# Side-chain substitutions in a minibinder designed against a carbohydrate deacetylase

The starting design is a 92-residue minibinder comprising a helix, two strands, a long acidic stretch and a second helix. It has no well-defined position on its target, a carbohydrate deacetylase from Boreoeutheria (possibly a single domain of it). All structures and binding outcomes here come from computational prediction, and none has been measured experimentally.

Target sequence: MAGPRVRLVVTADDFGYCPRRDEGIVEAFLAGTVTSVSLLVNGAAAESAAELARRHSIPTGLHANLSEGRPVGPARQGASSLLSREGFFLGKMGFREAVAAGDVALPQVREELEAQLSRFRELLGRAPTHVNGHQHVHVLPGGRTPSWA

Starting design: SRSFRRDIIRFVRAFLKRNRKLLRFLKKFTVEIEVEFEDNDRIPPFSVSMYRGPDDDDDDDDEDEEDLEELLEELEEFLDDAEAQADREFAQ

Here is the predicted structure of the unmutated complex.
Amino acid sequence: MAGPRVRLVVTADDFGYCPRRDEGIVEAFLAGTVTSVSLLVNGAAAESAAELARRHSIPTGLHANLSEGRPVGPARQGASSLLSREGFFLGKMGFREAVAAGDVALPQVREELEAQLSRFRELLGRAPTHVNGHQHVHVLPGGRTPSWA
Amino acid sequence: SRSFRRDIIRFVRAFLKRNRKLLRFLKKFTVEIEVEFEDNDRIPPFSVSMYRGPDDDDDDDDEDEEDLEELLEELEEFLDDAEAQADREFAQ
């Protein structure tokens, strides 16, 4: 008789952050502890991580990043509610404060997320299996994925 | 049935306790732990997720056992909540 149809999913986020972490995540996947990964397409190691995911057939989703580092899209000067004057995302606290203050423009969020999805397809050649958010900015009350996914 | 779900939760709990070395490794990364109930019974599939962010205390090996015990306690509590939620959804 077939076994139970309950799946334990362990997803390692921040895949693509740096090669040392990526190697550890792949080791955990091969050992059976991690079952999927979430790729930071703007991470310093995004390209090498994507190659690892393709090589090992790792189920890979998008780790959407609106809070750390540089945007993927052409977020232009002065008009971006997502960026500091220096052109970087606002950081975890800065992004949360901007959202709470109503300063974040939803069209700019959509534009950046579309750019990250395009970069994901460029790196992996397929759609992500899932989307979650870097530093938990995607989680709404009740632990559900936002409908923009 | 409800006993089937409880057996699966017990199995996951035991698996995580047996793999403490790998769990210590994983606490250095943001992880999402999700229990999915994919089933051909009358109960529709559902999932419960737990998020665990990286610990900024990073590379202190001497504290890892205490941190791992705390993680296991969090996971056990999460699994208890998932079992209770599954029971509520089944009763509807």

Each mutant is made from, and compared with, the best design so far, called the parent. Target residues are labelled as such, and all others belong to the binder.

## The first strand and first helix

The double substitution E34D/V35Y gives a predicted loss. It shortens an acidic side chain in the first strand and replaces the neighbouring valine with a bulky aromatic. Neither parent nor mutant settles into a reliable pose, so there are no contacts to explain the difference.

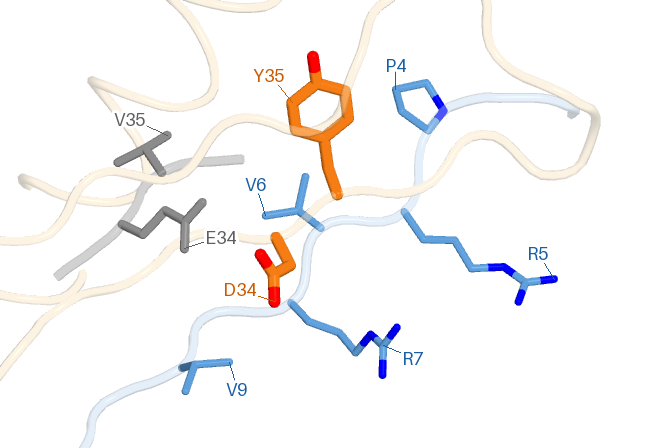
E34D and V35Y near target R5, V6, R7 and V9, with the old binder overlaid on the new pose, old side chains in gray, new ones in orange and target residues in blue. Here and below, any dashes link polar atoms that lie close in one sampled model; a bond that most other predictions lack is treated as absent in the text.

F15Y, in the first helix, produces a large predicted gain and becomes the parent. The binder now has a defined pose, in which the Y15 ring rests on target L8 and V10 and the residue hydrogen-bonds to the backbone of target T33. Tyrosine differs from phenylalanine by one hydroxyl, which probably fixes the helix in place by adding a directional bond to otherwise nonpolar packing.

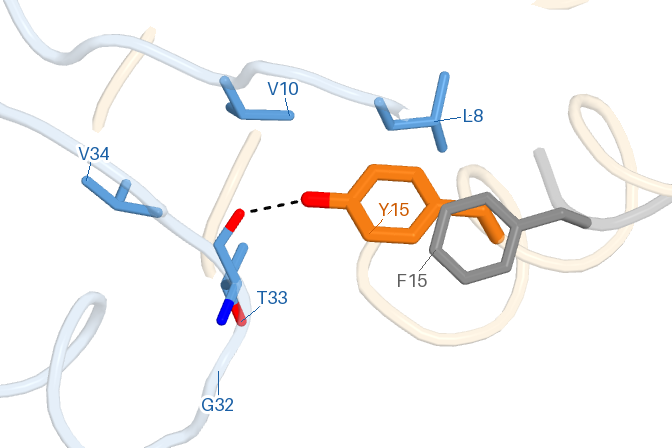
F15Y with target L8, V10 and T33, the old binder overlaid on the new pose.

E32L underperforms in silico. In the parent, E32 pairs its backbone with target T11, hydrogen-bonds to target N132 and lies against target D13 despite their shared charge. L32 instead pairs with target V9 and contacts it and target P141. The strand slides by two residues, moving T30 from target D13 to target T11, while F11 and F29 lose contacts. Any relief of charge repulsion apparently fails to offset this rearrangement.

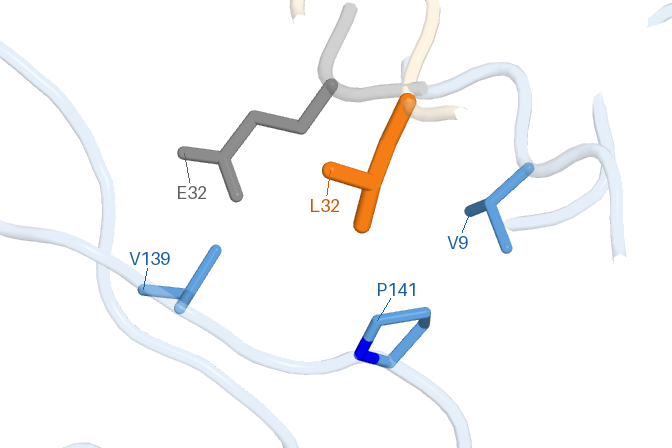
E32L with target V9, V139 and P141, the old binder overlaid on the new pose.

## The second helix and the two strands

E74R is predicted to destabilize the complex severely, leaving no reliable pose. E74 lies in the second helix and has no persistent contact with the target, so no lost interaction accounts for the result. The charge reversal may act indirectly, through the binder's fold or overall electrostatics.

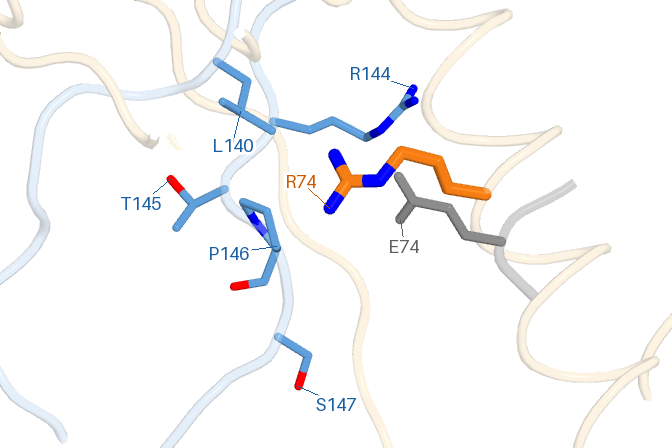
E74R near target L140, R144 and T145, the mutant overlaid on the parent's pose.

A large predicted loss also follows E36D. E36 engages target R7 through a backbone hydrogen bond, packing and a salt bridge, whereas the mutant cannot be placed with confidence. Aspartate keeps the charge but is one methylene shorter and less favourable in strands, so reach or backbone preference may matter here.

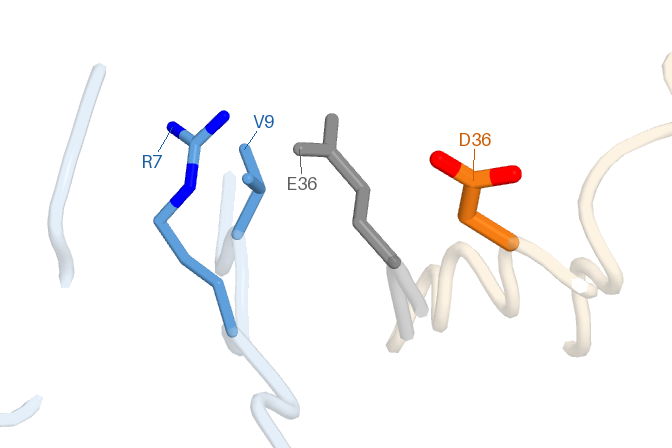
E36D near target R7 and V9, the mutant overlaid on the parent's pose.

The T30N/S49Y mutant underperforms by a wide margin in silico and has no defined pose. In the parent, T30 lies against target D13 and shares a backbone hydrogen bond with it, while S49 in the second strand only grazes target H136. Losing a strand-favouring threonine could weaken the pairing, or the tyrosine could crowd its surroundings, but the two effects cannot be separated.

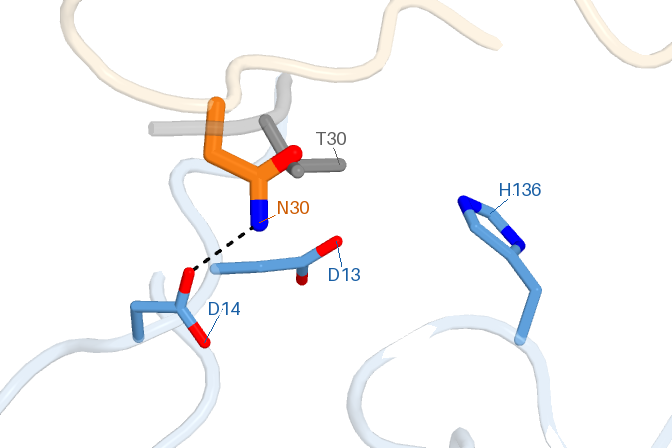
T30N near target D13, D14 and H136.

## The end of the first helix and the strand edge

F25W results in a predicted loss. Both rings sit on target G24, where the lack of a side chain lets them approach the target helix closely. With tryptophan, however, the pose shifts and V35 no longer reaches target L8. The larger ring seems to displace the binder without finding additional partners.

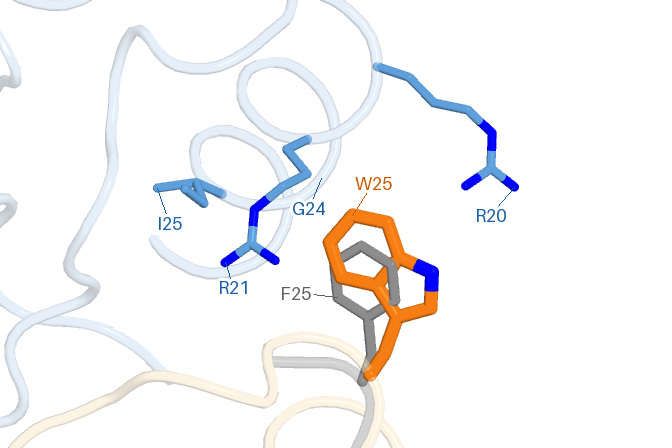
F25W with target R20, R21, G24 and I25.

Combining L26F with E66R is predicted to destabilize the complex strongly. L26 nestles against target I25 and A28, E66 in the second helix has no lasting target contact, and the mutant loses its defined pose. Phenylalanine may be too large for the leucine site, although the charge reversal could also be responsible.

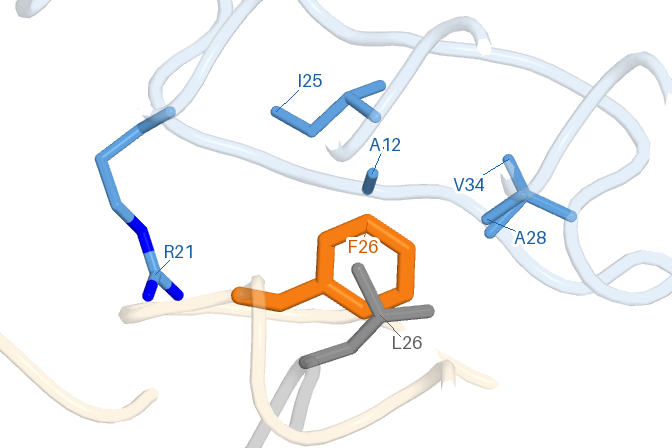
L26F near target R21, I25 and A28.

E36Q/E38D underperforms the parent in silico. Both glutamates form salt bridges with target R7, and E38, just beyond the strand, also packs and pairs with target R5. In the shifted mutant, the Q36 backbone bonds to target R5 instead of target R7, D38 has no stable partner, and T30, E32 and D39 lose contacts. Removing both salt bridges may let the strand slip, though neither substitution is tested alone.

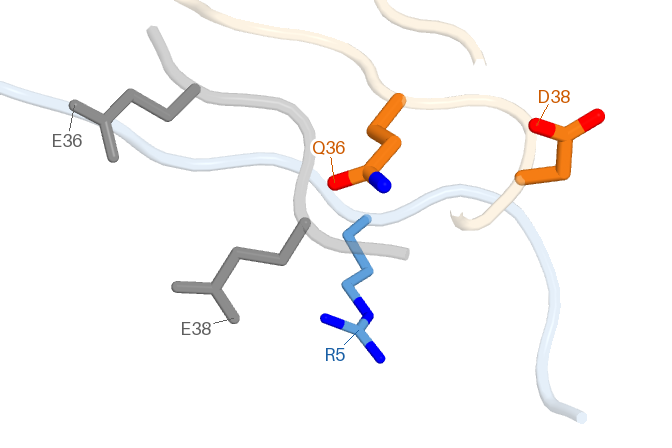
E36Q and E38D with target R5, the old binder overlaid on the new pose.

For V35E, the predicted loss is large. V35 sits against the nonpolar target residues V6 and L8, whereas E35 only brushes target R5 and V6. The binder moves, gaining contacts through Y15, L22 and K27 but separating T30 from target D13 and F29 from target R21. The likely cause is the cost of burying a carboxylate on a hydrophobic surface.

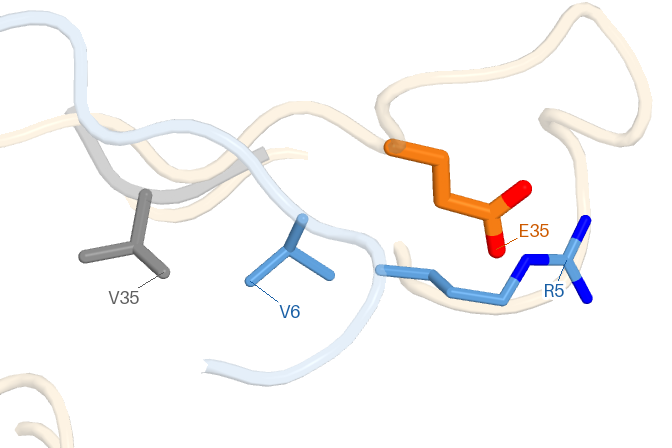
V35E with target R5 and V6, the old binder overlaid on the new pose.

## The periphery, loops and first strand

D67N is predicted to destabilize the complex markedly, and the pose becomes uncertain. The substitution removes a charge from the second helix with little change in size. D67 makes no consistent contact with the target, so the interface offers no direct explanation.

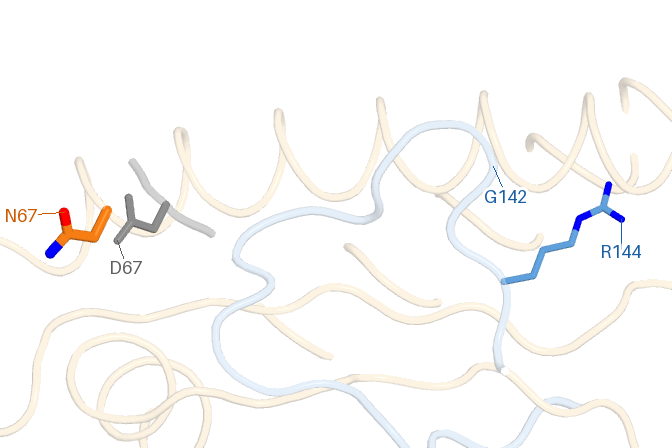
D67N near target G142 and R144.

N19W together with F29Y brings a large predicted loss. N19 touches and hydrogen-bonds to target T33, and F29, in the loop before the first strand, leans on target R21. The mutant has no reliable pose. Tryptophan is a bulky replacement for a small polar contact, but the hydroxyl added at position 29 may also contribute.

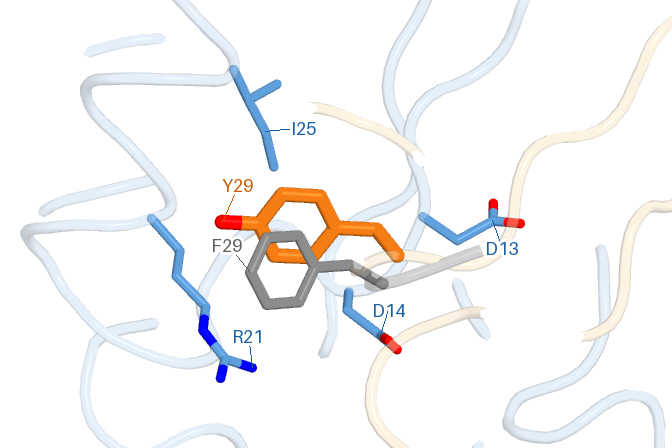
F29Y near target D13, D14, R21 and I25.

M50N leaves predicted binding essentially unchanged, and the parent is retained. Neither methionine nor asparagine at this second-strand position holds a contact with the target, consistent with a site that tolerates a change in polarity.

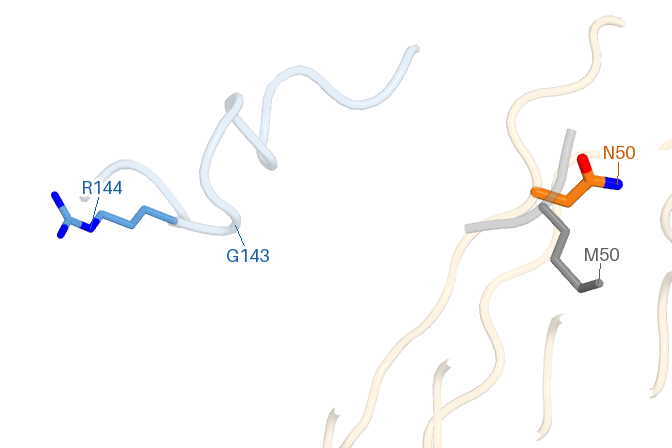
M50N near target G143 and R144.

In silico, F29L/E32Q underperforms badly. Position 29 leaves target R21 for target V10 and A12, and the backbone at position 32 exchanges target T11 for target V9. K28 replaces T30 as the partner of target D13, and F11 loses target V6. This is the same two-residue slip seen with E32L, suggesting that glutamate helps set the strand's alignment, although F29L may add to the damage.

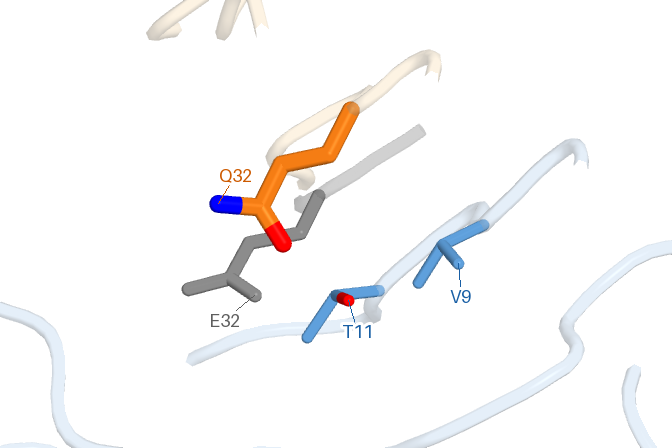
E32Q with target V9 and T11, the old binder overlaid on the new pose.

V31N causes a large predicted loss, with no defined pose remaining. V31 makes only marginal contact with target V10 and T11, which hardly explains so strong an effect. Valine favours strands much more than asparagine does, so it may serve to keep this segment shaped for pairing.

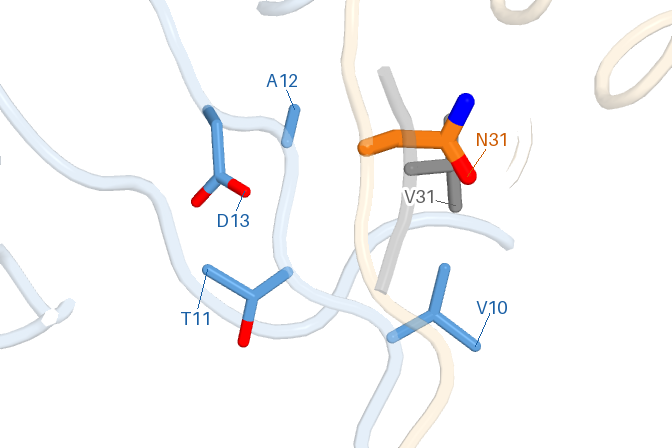
V31N near target V10, T11, A12 and D13.

E38I/Y51N is predicted to stabilize the complex substantially, and both substitutions are carried into the new parent. I38 gives up the salt bridge to target R7 but keeps the backbone bond to target R5, and its packing extends from that residue to target V6 and R7. Position 51 has no persistent target contact before or after. As the pose adjusts, D39 leaves target R5, F25 and L26 engage target R21, and F29 reaches target Y17. A branched hydrophobic side chain plausibly secures the end of the strand, but a contribution from Y51N cannot be excluded.

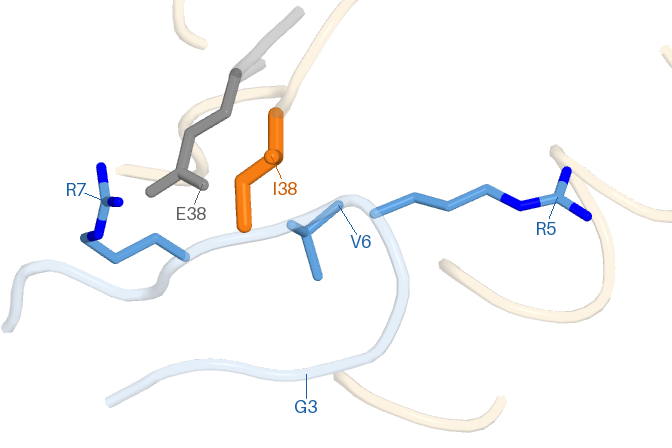
E38I with target G3, R5, V6 and R7.

Against this parent, F25K/E32S shows a large predicted loss. K25 trades ring packing on target R21 and G24 for a salt bridge with target E27. S32 retains the backbone bond to target T11 but no longer lies against target D13. The pose shifts, costing L26 its bond to target R21 and F29 its contact with target Y17. The new ion pair appears not to compensate, though the loss cannot be assigned to either substitution alone.

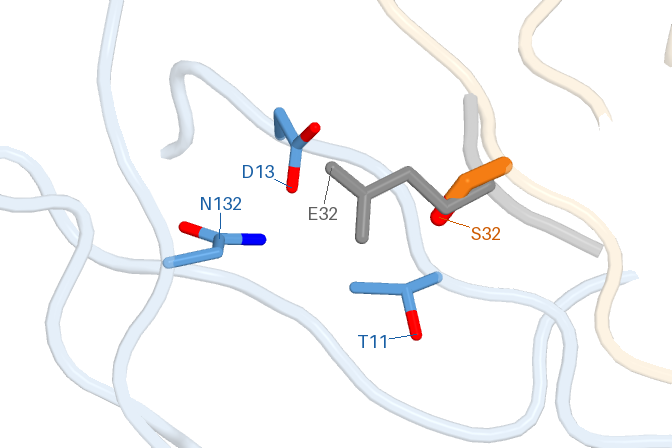
E32S with target T11, D13 and N132.

## The whole interface

The best design carries F15Y, E38I and Y51N. It has a confidently predicted interface and greatly outperforms the starting design in silico.

Final design: SRSFRRDIIRFVRAYLKRNRKLLRFLKKFTVEIEVEFIDNDRIPPFSVSMNRGPDDDDDDDDEDEEDLEELLEELEEFLDDAEAQADREFAQ

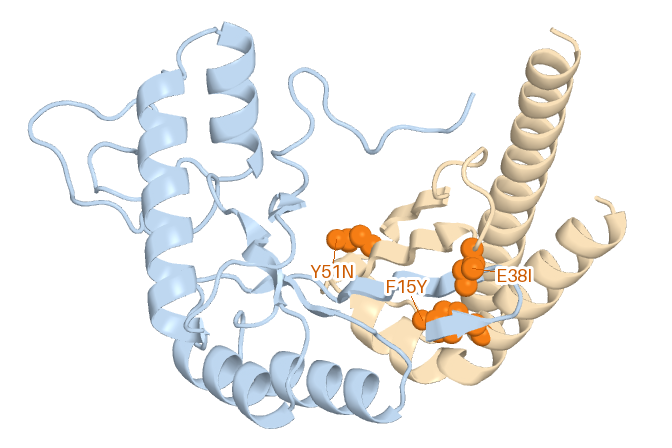
The final complex, with the target in pale blue, the binder in pale orange and side chains that differ from the start as orange spheres.

The predictions favour a binder that pairs a strand with the target's own. Positions 30, 32, 34, 36 and 38 form backbone hydrogen bonds to target D13, T11, V9, R7 and R5, respectively. Between them, the hydrophobic I33, V35 and F37 cover target V6, L8 and V10. The preferred side chains are valine at 31 and 35, glutamate at 36 for the salt bridge to target R7, and glutamate at 32 despite the nearby target D13. Isoleucine at 38 is favoured in combination with N51.

The first helix completes the modelled interface. I8 and F11 contact target V6, while position 15 favours tyrosine, which both packs on target L8 and V10 and bonds to the backbone of target T33. N19 provides another hydrogen bond to target T33. L22, F25, L26 and the loop residue F29 lay nonpolar side chains along the target helix spanning R21 to A28.

The predictions argue against charge at 35, asparagine at 31, a shorter acid at 36, a larger ring at 25 and substitutions that shift the strand pairing. They also disfavour removing negative charge at 67 or reversing it at 74, even though neither position keeps a steady contact with the target.